# Designing a nanobody against a bacterial histidine kinase/HSP90-like ATPase domain-containing protein

Target: MTRHNHISLLPSLRERLRRDSAVPVSPSSSGMGVLLSYTGLVDGDMIAHLVQLAERALHHSPRTRKEVKRATFVLIEAIQNVLHHGHIDDRGDITLYLTLENTPLGYQLHCGNLMEEDTAAQLTERIGELNNLSHSELRKAYIDALCQGGQDVRFGNAGLGLISMAKRTAGPIEFESVPHESGLRMVTLTATIQG

Starting nanobody, numbered sequentially along the chain: QVQLVESGGGLVQVGGSLRLSCVVSGSDSPPLIMGWYRQAPGKRREMVADITLLGLAEYAGSVKGRFTISRDNAKKTSYLQMNNVKPEDTGVYYCRLLSGGDYWGQGTQVTVSS

Folding the sequences together gives this model.
Amino acid sequence: MTRHNHISLLPSLRERLRRDSAVPVSPSSSGMGVLLSYTGLVDGDMIAHLVQLAERALHHSPRTRKEVKRATFVLIEAIQNVLHHGHIDDRGDITLYLTLENTPLGYQLHCGNLMEEDTAAQLTERIGELNNLSHSELRKAYIDALCQGGQDVRFGNAGLGLISMAKRTAGPIEFESVPHESGLRMVTLTATIQG
Amino acid sequence: QVQLVESGGGLVQVGGSLRLSCVVSGSDSPPLIMGWYRQAPGKRREMVADITLLGLAEYAGSVKGRFTISRDNAKKTSYLQMNNVKPEDTGVYYCRLLSGGDYWGQGTQVTVSS
Repeated sequence: MTRHNHISLLPSLRERLRRDSAVPVSPSSSGMGVLLSYTGLVDGDMIAHLVQLAERALHHSPRTRKEVKRATFVLIEAIQNVLHHGHIDDRGDITLYLTLENTPLGYQLHCGNLMEEDTAAQLTERIGELNNLSHSELRKAYIDALCQGGQDVRFGNAGLGLISMAKRTAGPIEFESVPHESGLRMVTLTATIQG
Repeated sequence: QVQLVESGGGLVQVGGSLRLSCVVSGSDSPPLIMGWYRQAPGKRREMVADITLLGLAEYAGSVKGRFTISRDNAKKTSYLQMNNVKPEDTGVYYCRLLSGGDYWGQGTQVTVSS
């Protein structure tokens, strides 16, 4: 992956993020608007900083502790998804495009990254499957994944992150995948958190 | 590489108290979410408690008011203080870590006797 591919990706994602945050931010005490915006490299240390900043910003918004907690969990799972499935460039780096916003519909998270085509297709299918489940079906799927059968109780279980995110989001998780010049996909995950 | 070591399990009388600990080693990433899950014989694994980086805790309804989760970020350790234990609290207790990955401990047995 070259710097040219990063440049091409950044303008298109920046336009999407600009459009999504173009809703006027009231100067009132409502706390509406962008709480956190980040474009850059992501690793374990950066995740901790982003989560700490986001959780602090969420605590100062006028929503419930339950909504703050849900948004924090969804944020963490979304960034973990980028770390596990994101394209690693020639320098060994993964780039994250992140916006967390307080909107009239709830907290809204936009999370973007480059991804290999096969991985993007697999995540698109899996997210679609989860979006077709009711809330009770999602809870059952989460419990089933935790149990993994009696003989397979083990560390590092598979697949809990997306289910955990789906359980905590209002409505479907939006996942878009568009072609990128580098032969990769530009993917964007959007989640809405309501009380 | 990442290792979670649970301790503090054992036998406890009904109404008694027990404190579980989970120490994280081998991780380059700070612990983001630390949690405790449990599984009783013949039952499904369930969440007991979890806690965010800045200390927001959540509890299963069956343990709320009796159990307290806490964390020491400098020591990369989580604690589960179990008070007023009941027979239904018997099971294997697993530490969970979400930190650059999703990790689980090997479990520690808690047995509540009358």

All structures and changes in binding described here are computed by a model, not measured.

Step 1. L56G removes a CDR2 side chain that rests against the target's K69, and D102G removes a CDR3 aspartate that grazes the target's N157 and L160. Predicted affinity decreases sharply, and the model cannot place the nanobody reliably. Glycine gives up contact surface and loosens the backbone, but either mutation could be responsible.

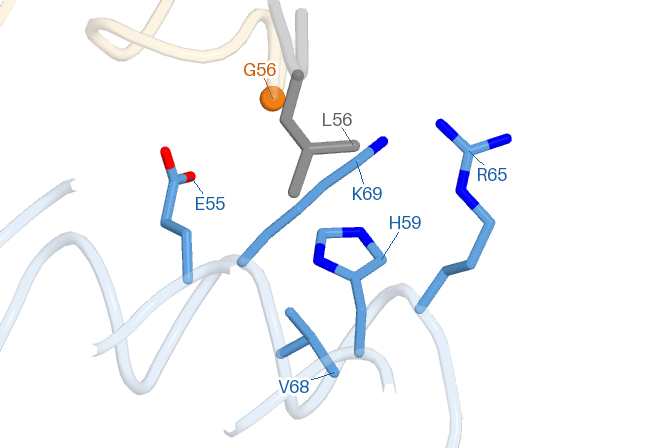
L56G near target E55 and K69, with the old side chain gray, the new one orange and target residues blue. In every panel, a dashed line is a polar contact in that particular model; the text goes by what most predictions agree on, which may be fewer bonds.

Step 2. L32Q, T52K and R96L come together. In the parent, CDR1's L32 lies against target I47 and I76. T52 in CDR2 hydrogen-bonds to target E55 beside T72 and F73, and R96 in CDR3 hydrogen-bonds to target Y142. The variant is far inferior by the score, with no dependable binding geometry. A polar amide on a hydrophobic patch, a long lysine in a threonine's space and a lost hydrogen bond are all plausible costs.

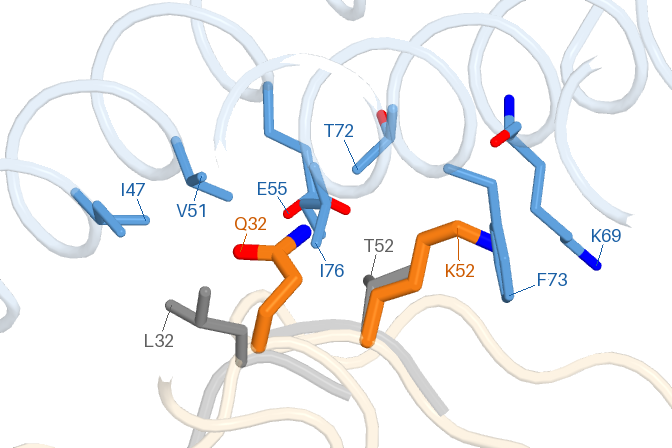
L32Q and T52K laid onto the parent's pose, near target I47, E55, F73 and I76.

Step 3. L53S shortens a CDR2 leucine that contacts target V51 and Q52, and D102G again removes the aspartate near N157 and L160. The modelled interaction gets weaker. S53 finds a hydrogen bond to target E55, while G102 makes no lasting contact. The new bond may not repay the lost nonpolar packing, though the glycine could also contribute.

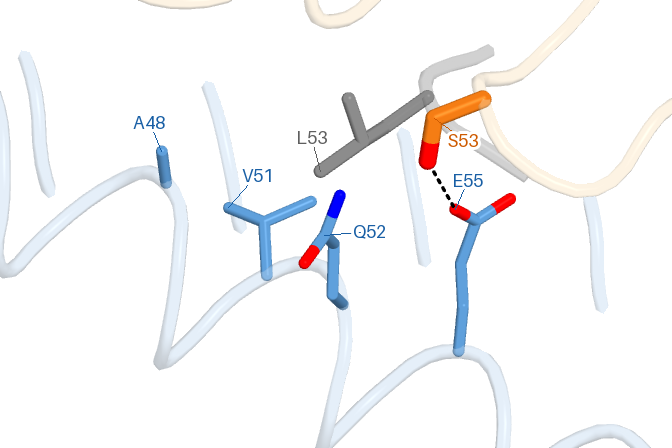
L53S beside target V51, Q52 and E55.

Step 4. G100I and D102I put isoleucines at CDR3 positions that only brush the target, G100 at Q80 and H84, and D102 at N157 and L160. Predicted affinity increases, and this variant becomes the parent. The backbone of I100 hydrogen-bonds to Q80, and I102 settles against N157. The loop seems better seated, perhaps because isoleucine restrains the backbone and is easier to bury than aspartate.

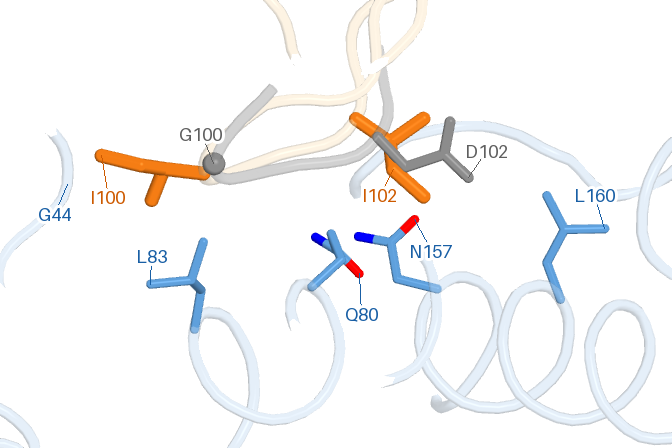
G100I and D102I near target Q80, L83, N157 and L160.

Step 5. The mutations are T52Y, A57Q and S99Y. T52 bonds to target E55 and touches F73 and I76, A57 makes a backbone hydrogen bond to target K69, and S99 skims target Q80 and L83. The modelled interaction becomes much weaker, and no convincing complex emerges. All three side chains grow, so crowding is a reasonable guess, particularly in the close surroundings of position 52.

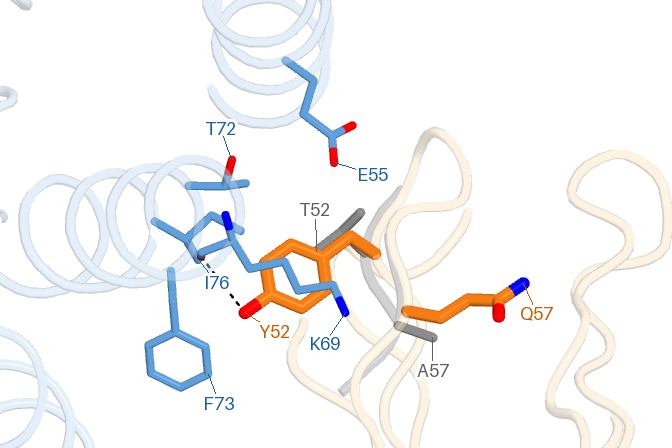
T52Y and A57Q near target E55, K69, F73 and I76.

Step 6. In CDR2, D50S trims a residue lying against target F73, and L56V shortens the leucine now touching target K69 and T72. By the score, the result is inferior to the parent. S50 and V56 keep the same partners, so the contacts offer no clear explanation, although smaller side chains may fill the space less well.

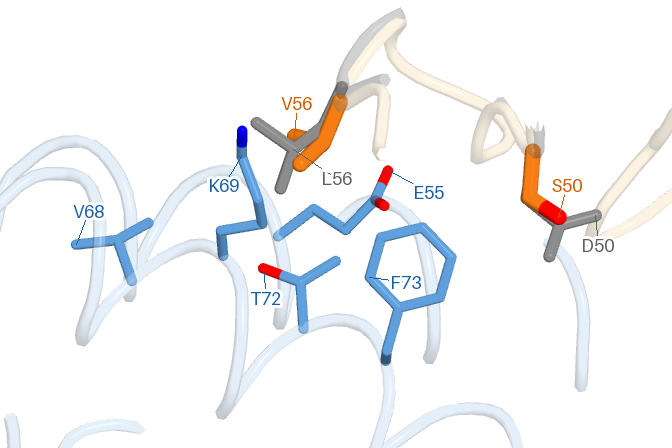
L56V and D50S near target K69, T72 and F73.

Step 7. S99V, I100G and I102T alter CDR3, where S99 grazes target Q80 and L83, I100 bonds to Q80 through its backbone, and I102 contacts N157. Predicted affinity decreases. V99 still only brushes Q80, G100 keeps the backbone bond, and T102 stays on N157. That bond evidently does not need isoleucine. The loss may come from a looser loop or less nonpolar surface, but the contacts hardly change.

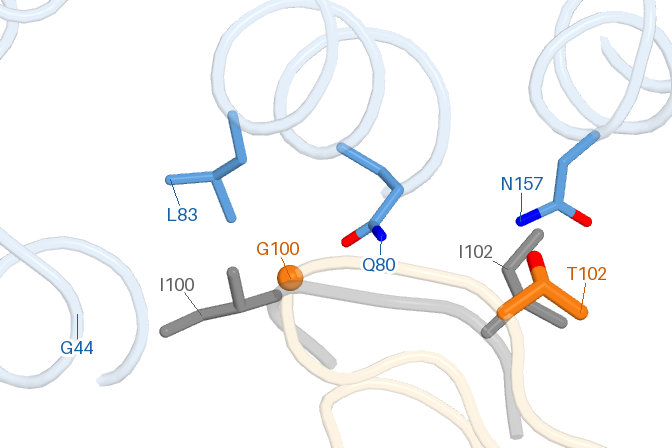
I100G and I102T near target Q80, L83 and N157.

Step 8. S29R and P31L change CDR1, where S29 just reaches target D45 and P31 has no regular partner. I100H replaces the residue whose backbone bonds to target Q80. The modelled interaction gets stronger, and all three mutations are carried forward. Neither R29 nor L31 holds a contact, and H100 keeps the same bond. Elsewhere, the nanobody's L32 gains target Q80 and its I102 gains target L160, suggesting an indirect benefit from loop adjustment that cannot be assigned to one mutation.

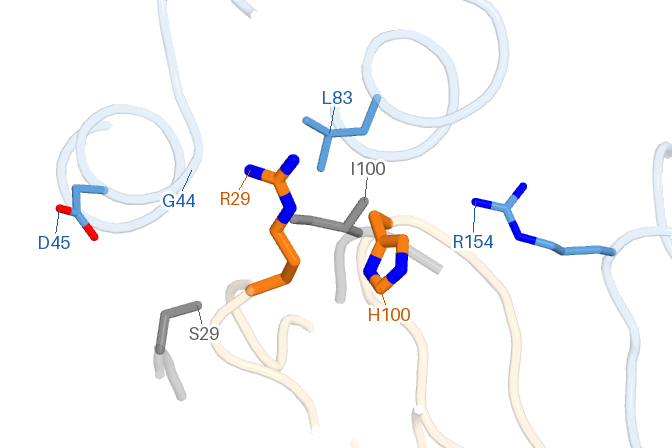
I100H and S29R near target G44, D45 and L83.

Step 9. L53F and L56V replace the CDR2 leucines on target V51 and Q52 and on target K69 and T72, respectively. There is a large decrease in predicted affinity. F53 now meets A48 and V51, while V56 meets E55 and K69. The nanobody's L54 gains V51, but its T52 loses the hydrogen bond to E55 and its E58 leaves K69. The bulky ring may displace CDR2, although L56V also featured in the decline at step 6.

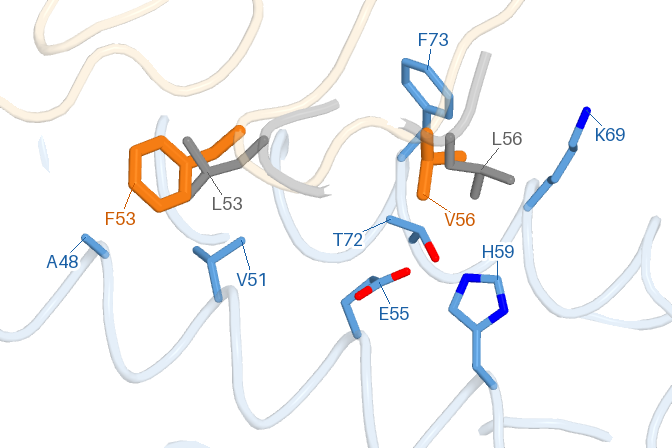
L56V and L53F near target A48, V51, E55 and K69.

Step 10. L53Y, R96Y and I102W introduce aromatic rings. L53 contacts target V51 and Q52, R96 by now only skims target L160, and I102 lies on N157 and L160. This design is far inferior by the score. Y53 retains only Q52, Y96 grazes F73, and W102 reaches F73, E77 and L160, hydrogen-bonding to E77. The whole nanobody shifts: its L32 trades target Q80 for I47, its R45 engages L146 and C147, its R44 loses C147, and its T52 loses F73. The rings probably win new contacts at the expense of the overall fit.

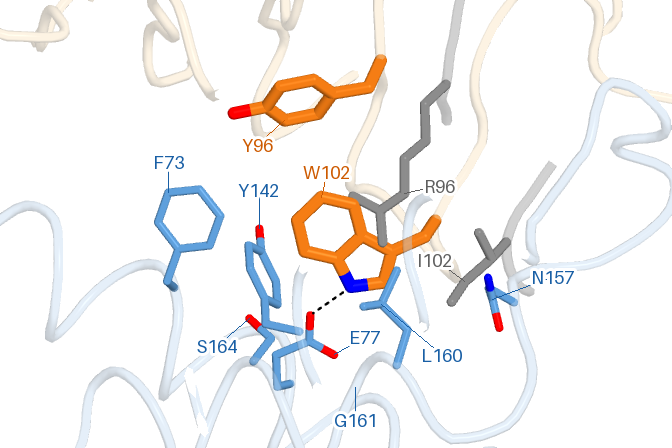
I102W and R96Y near target F73, E77 and L160.

Step 11. R29L replaces an arginine with no stable partner, while E58Q neutralizes a CDR2 glutamate that touches target K69 and F73 and forms a salt bridge with target R168. The modelled interaction is much weaker, and the nanobody's placement becomes uncertain. Losing the negative charge beside two basic residues is the likeliest cause, though R29L is not tested separately.

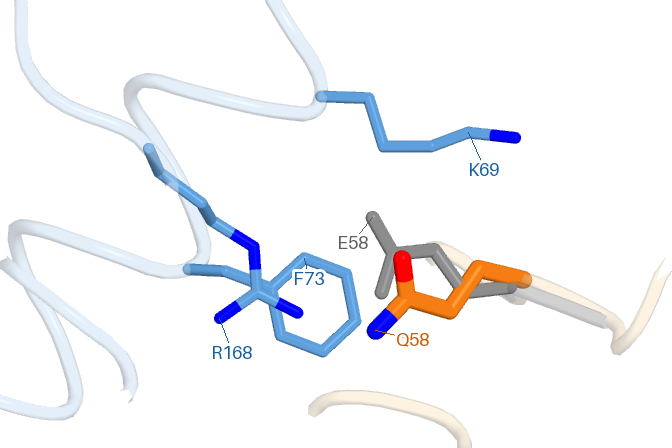
E58Q laid onto the parent's pose, near target K69, F73 and R168.

Step 12. L56I reshapes the side chain on target K69 and T72, and G101A adds a methyl group where CDR3 brushes target Q80 and H84. Predicted affinity decreases. Both new residues keep their predecessors' contacts, leaving the cause unclear. Branching near the backbone may fit poorly at 56, or the loop may need glycine's flexibility at 101.

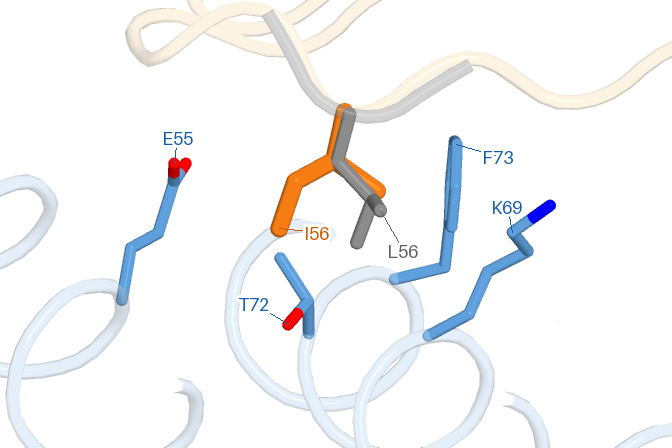
L56I beside target K69 and T72.

Step 13. L56S, H100G and I102D replace the leucine on target K69 and T72, the histidine backbone-bonded to target Q80, and the isoleucine on target N157 and L160. Predicted affinity is essentially unchanged, and the parent stays. S56 hydrogen-bonds to E55, G100 bonds through its backbone to Q80 and H84, and D102 retains N157. The nanobody's G101 also gains a backbone bond to Q80, and its R29 bonds to the backbone of target L83. These polar contacts plausibly offset the lost packing, so none of the three old side chains is indispensable.

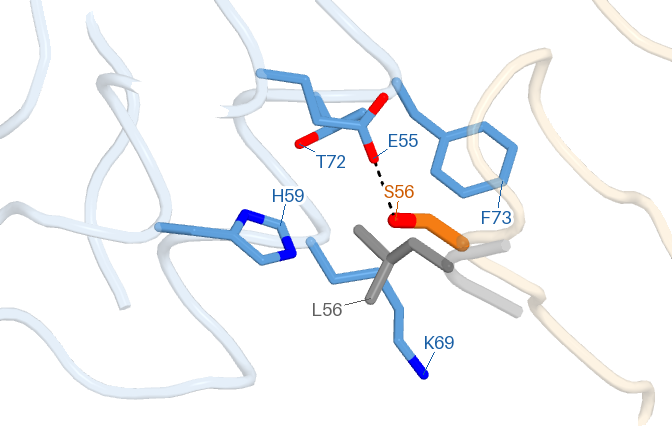
L56S near target E55, K69 and T72.

Step 14. The mutations are L54F, S99A and G101P. L54 lies against target Q52 and E55, with a backbone bond to E55. S99 now has a backbone bond to target Q80, and G101 skims Q80 and H84. The variant proves far inferior by the score. F54 adds V51 but loses its bond, A99 only grazes Q80, and P101 has no lasting contact. The nanobody's L98 and H100 also let go of Q80. Proline may distort CDR3, while the phenylalanine may disturb CDR2.

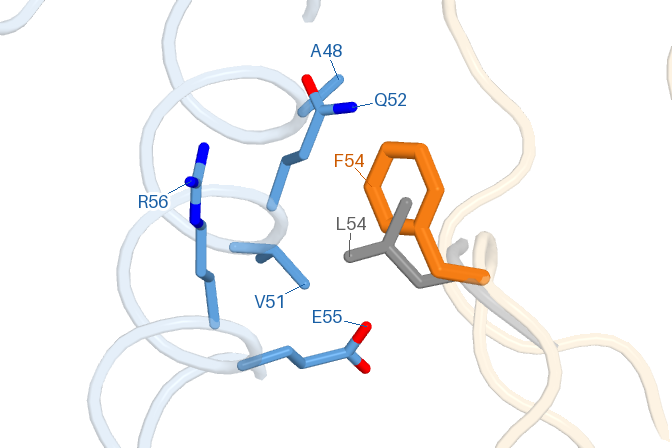
L54F near target V51, Q52 and E55.

Step 15. T52I removes the hydroxyl from the threonine that bonds to target E55 beside F73 and I76. L56G removes the side chain on K69 and T72, and I102V shortens the one on N157 and L160. The modelled interaction weakens greatly, and no trustworthy pose is found. Isoleucine cannot make threonine's side-chain hydrogen bond, and glycine may loosen CDR2 as suspected in step 1, but their effects cannot be separated.

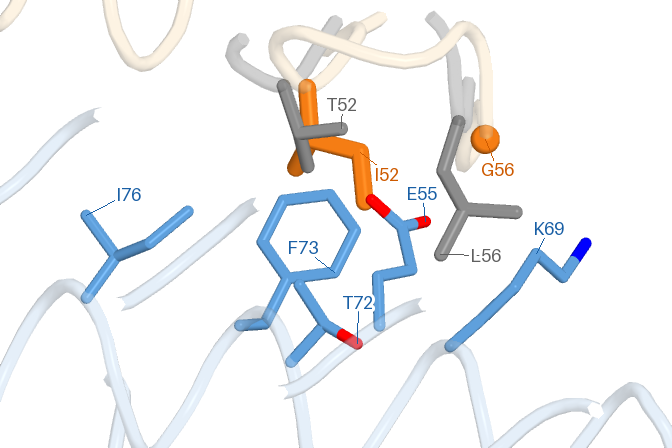
T52I and L56G near target E55, K69, T72 and F73.

The best design is the one from step 8, which differs from the start by S29R, P31L, G100H and D102I. It is far superior to the start by the score, and its interface is predicted with confidence.

Final sequence: QVQLVESGGGLVQVGGSLRLSCVVSGSDRPLLIMGWYRQAPGKRREMVADITLLGLAEYAGSVKGRFTISRDNAKKTSYLQMNNVKPEDTGVYYCRLLSHGIYWGQGTQVTVSS

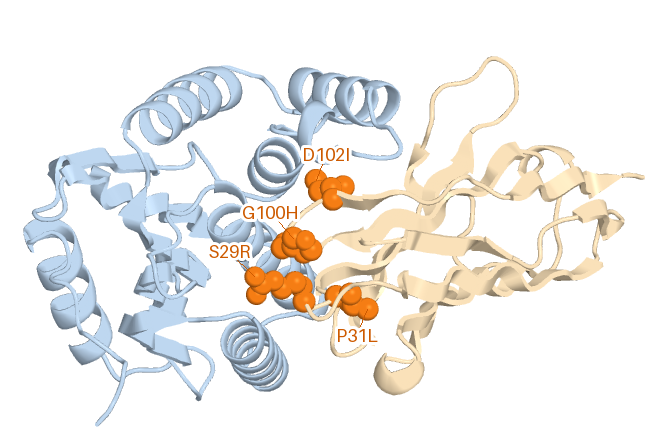
The final complex, with the target pale blue, the nanobody pale orange and side chains that differ from the start as orange spheres.

The predictions favor a binder that covers the target's helical surface with moderately sized side chains. The nanobody's P30 sits on target G44 and A48, its L32 and I33 on I76, and its I33 and D50 on F73. CDR2 fares best with leucines at 53 and 54 against target V51, Q52 and E55, a compact hydrogen-bonding threonine at 52 for E55, and a glutamate at 58 for R168. Position 56 suits leucine, or serine in the right company. In the framework, Y37 bonds to target Y142, R44 pairs with D144, and W104 covers L146.

CDR3 is where the predictions leave room for gains, with backbone bonds from 99 and 100 to target Q80 and isoleucine at 102 against N157 and L160. They disfavor aromatic residues at 52 to 54, glycine or β-branched residues at 56, losing the charge at 58, and replacing G101. Every step combines mutations, so each of these preferences remains an inference.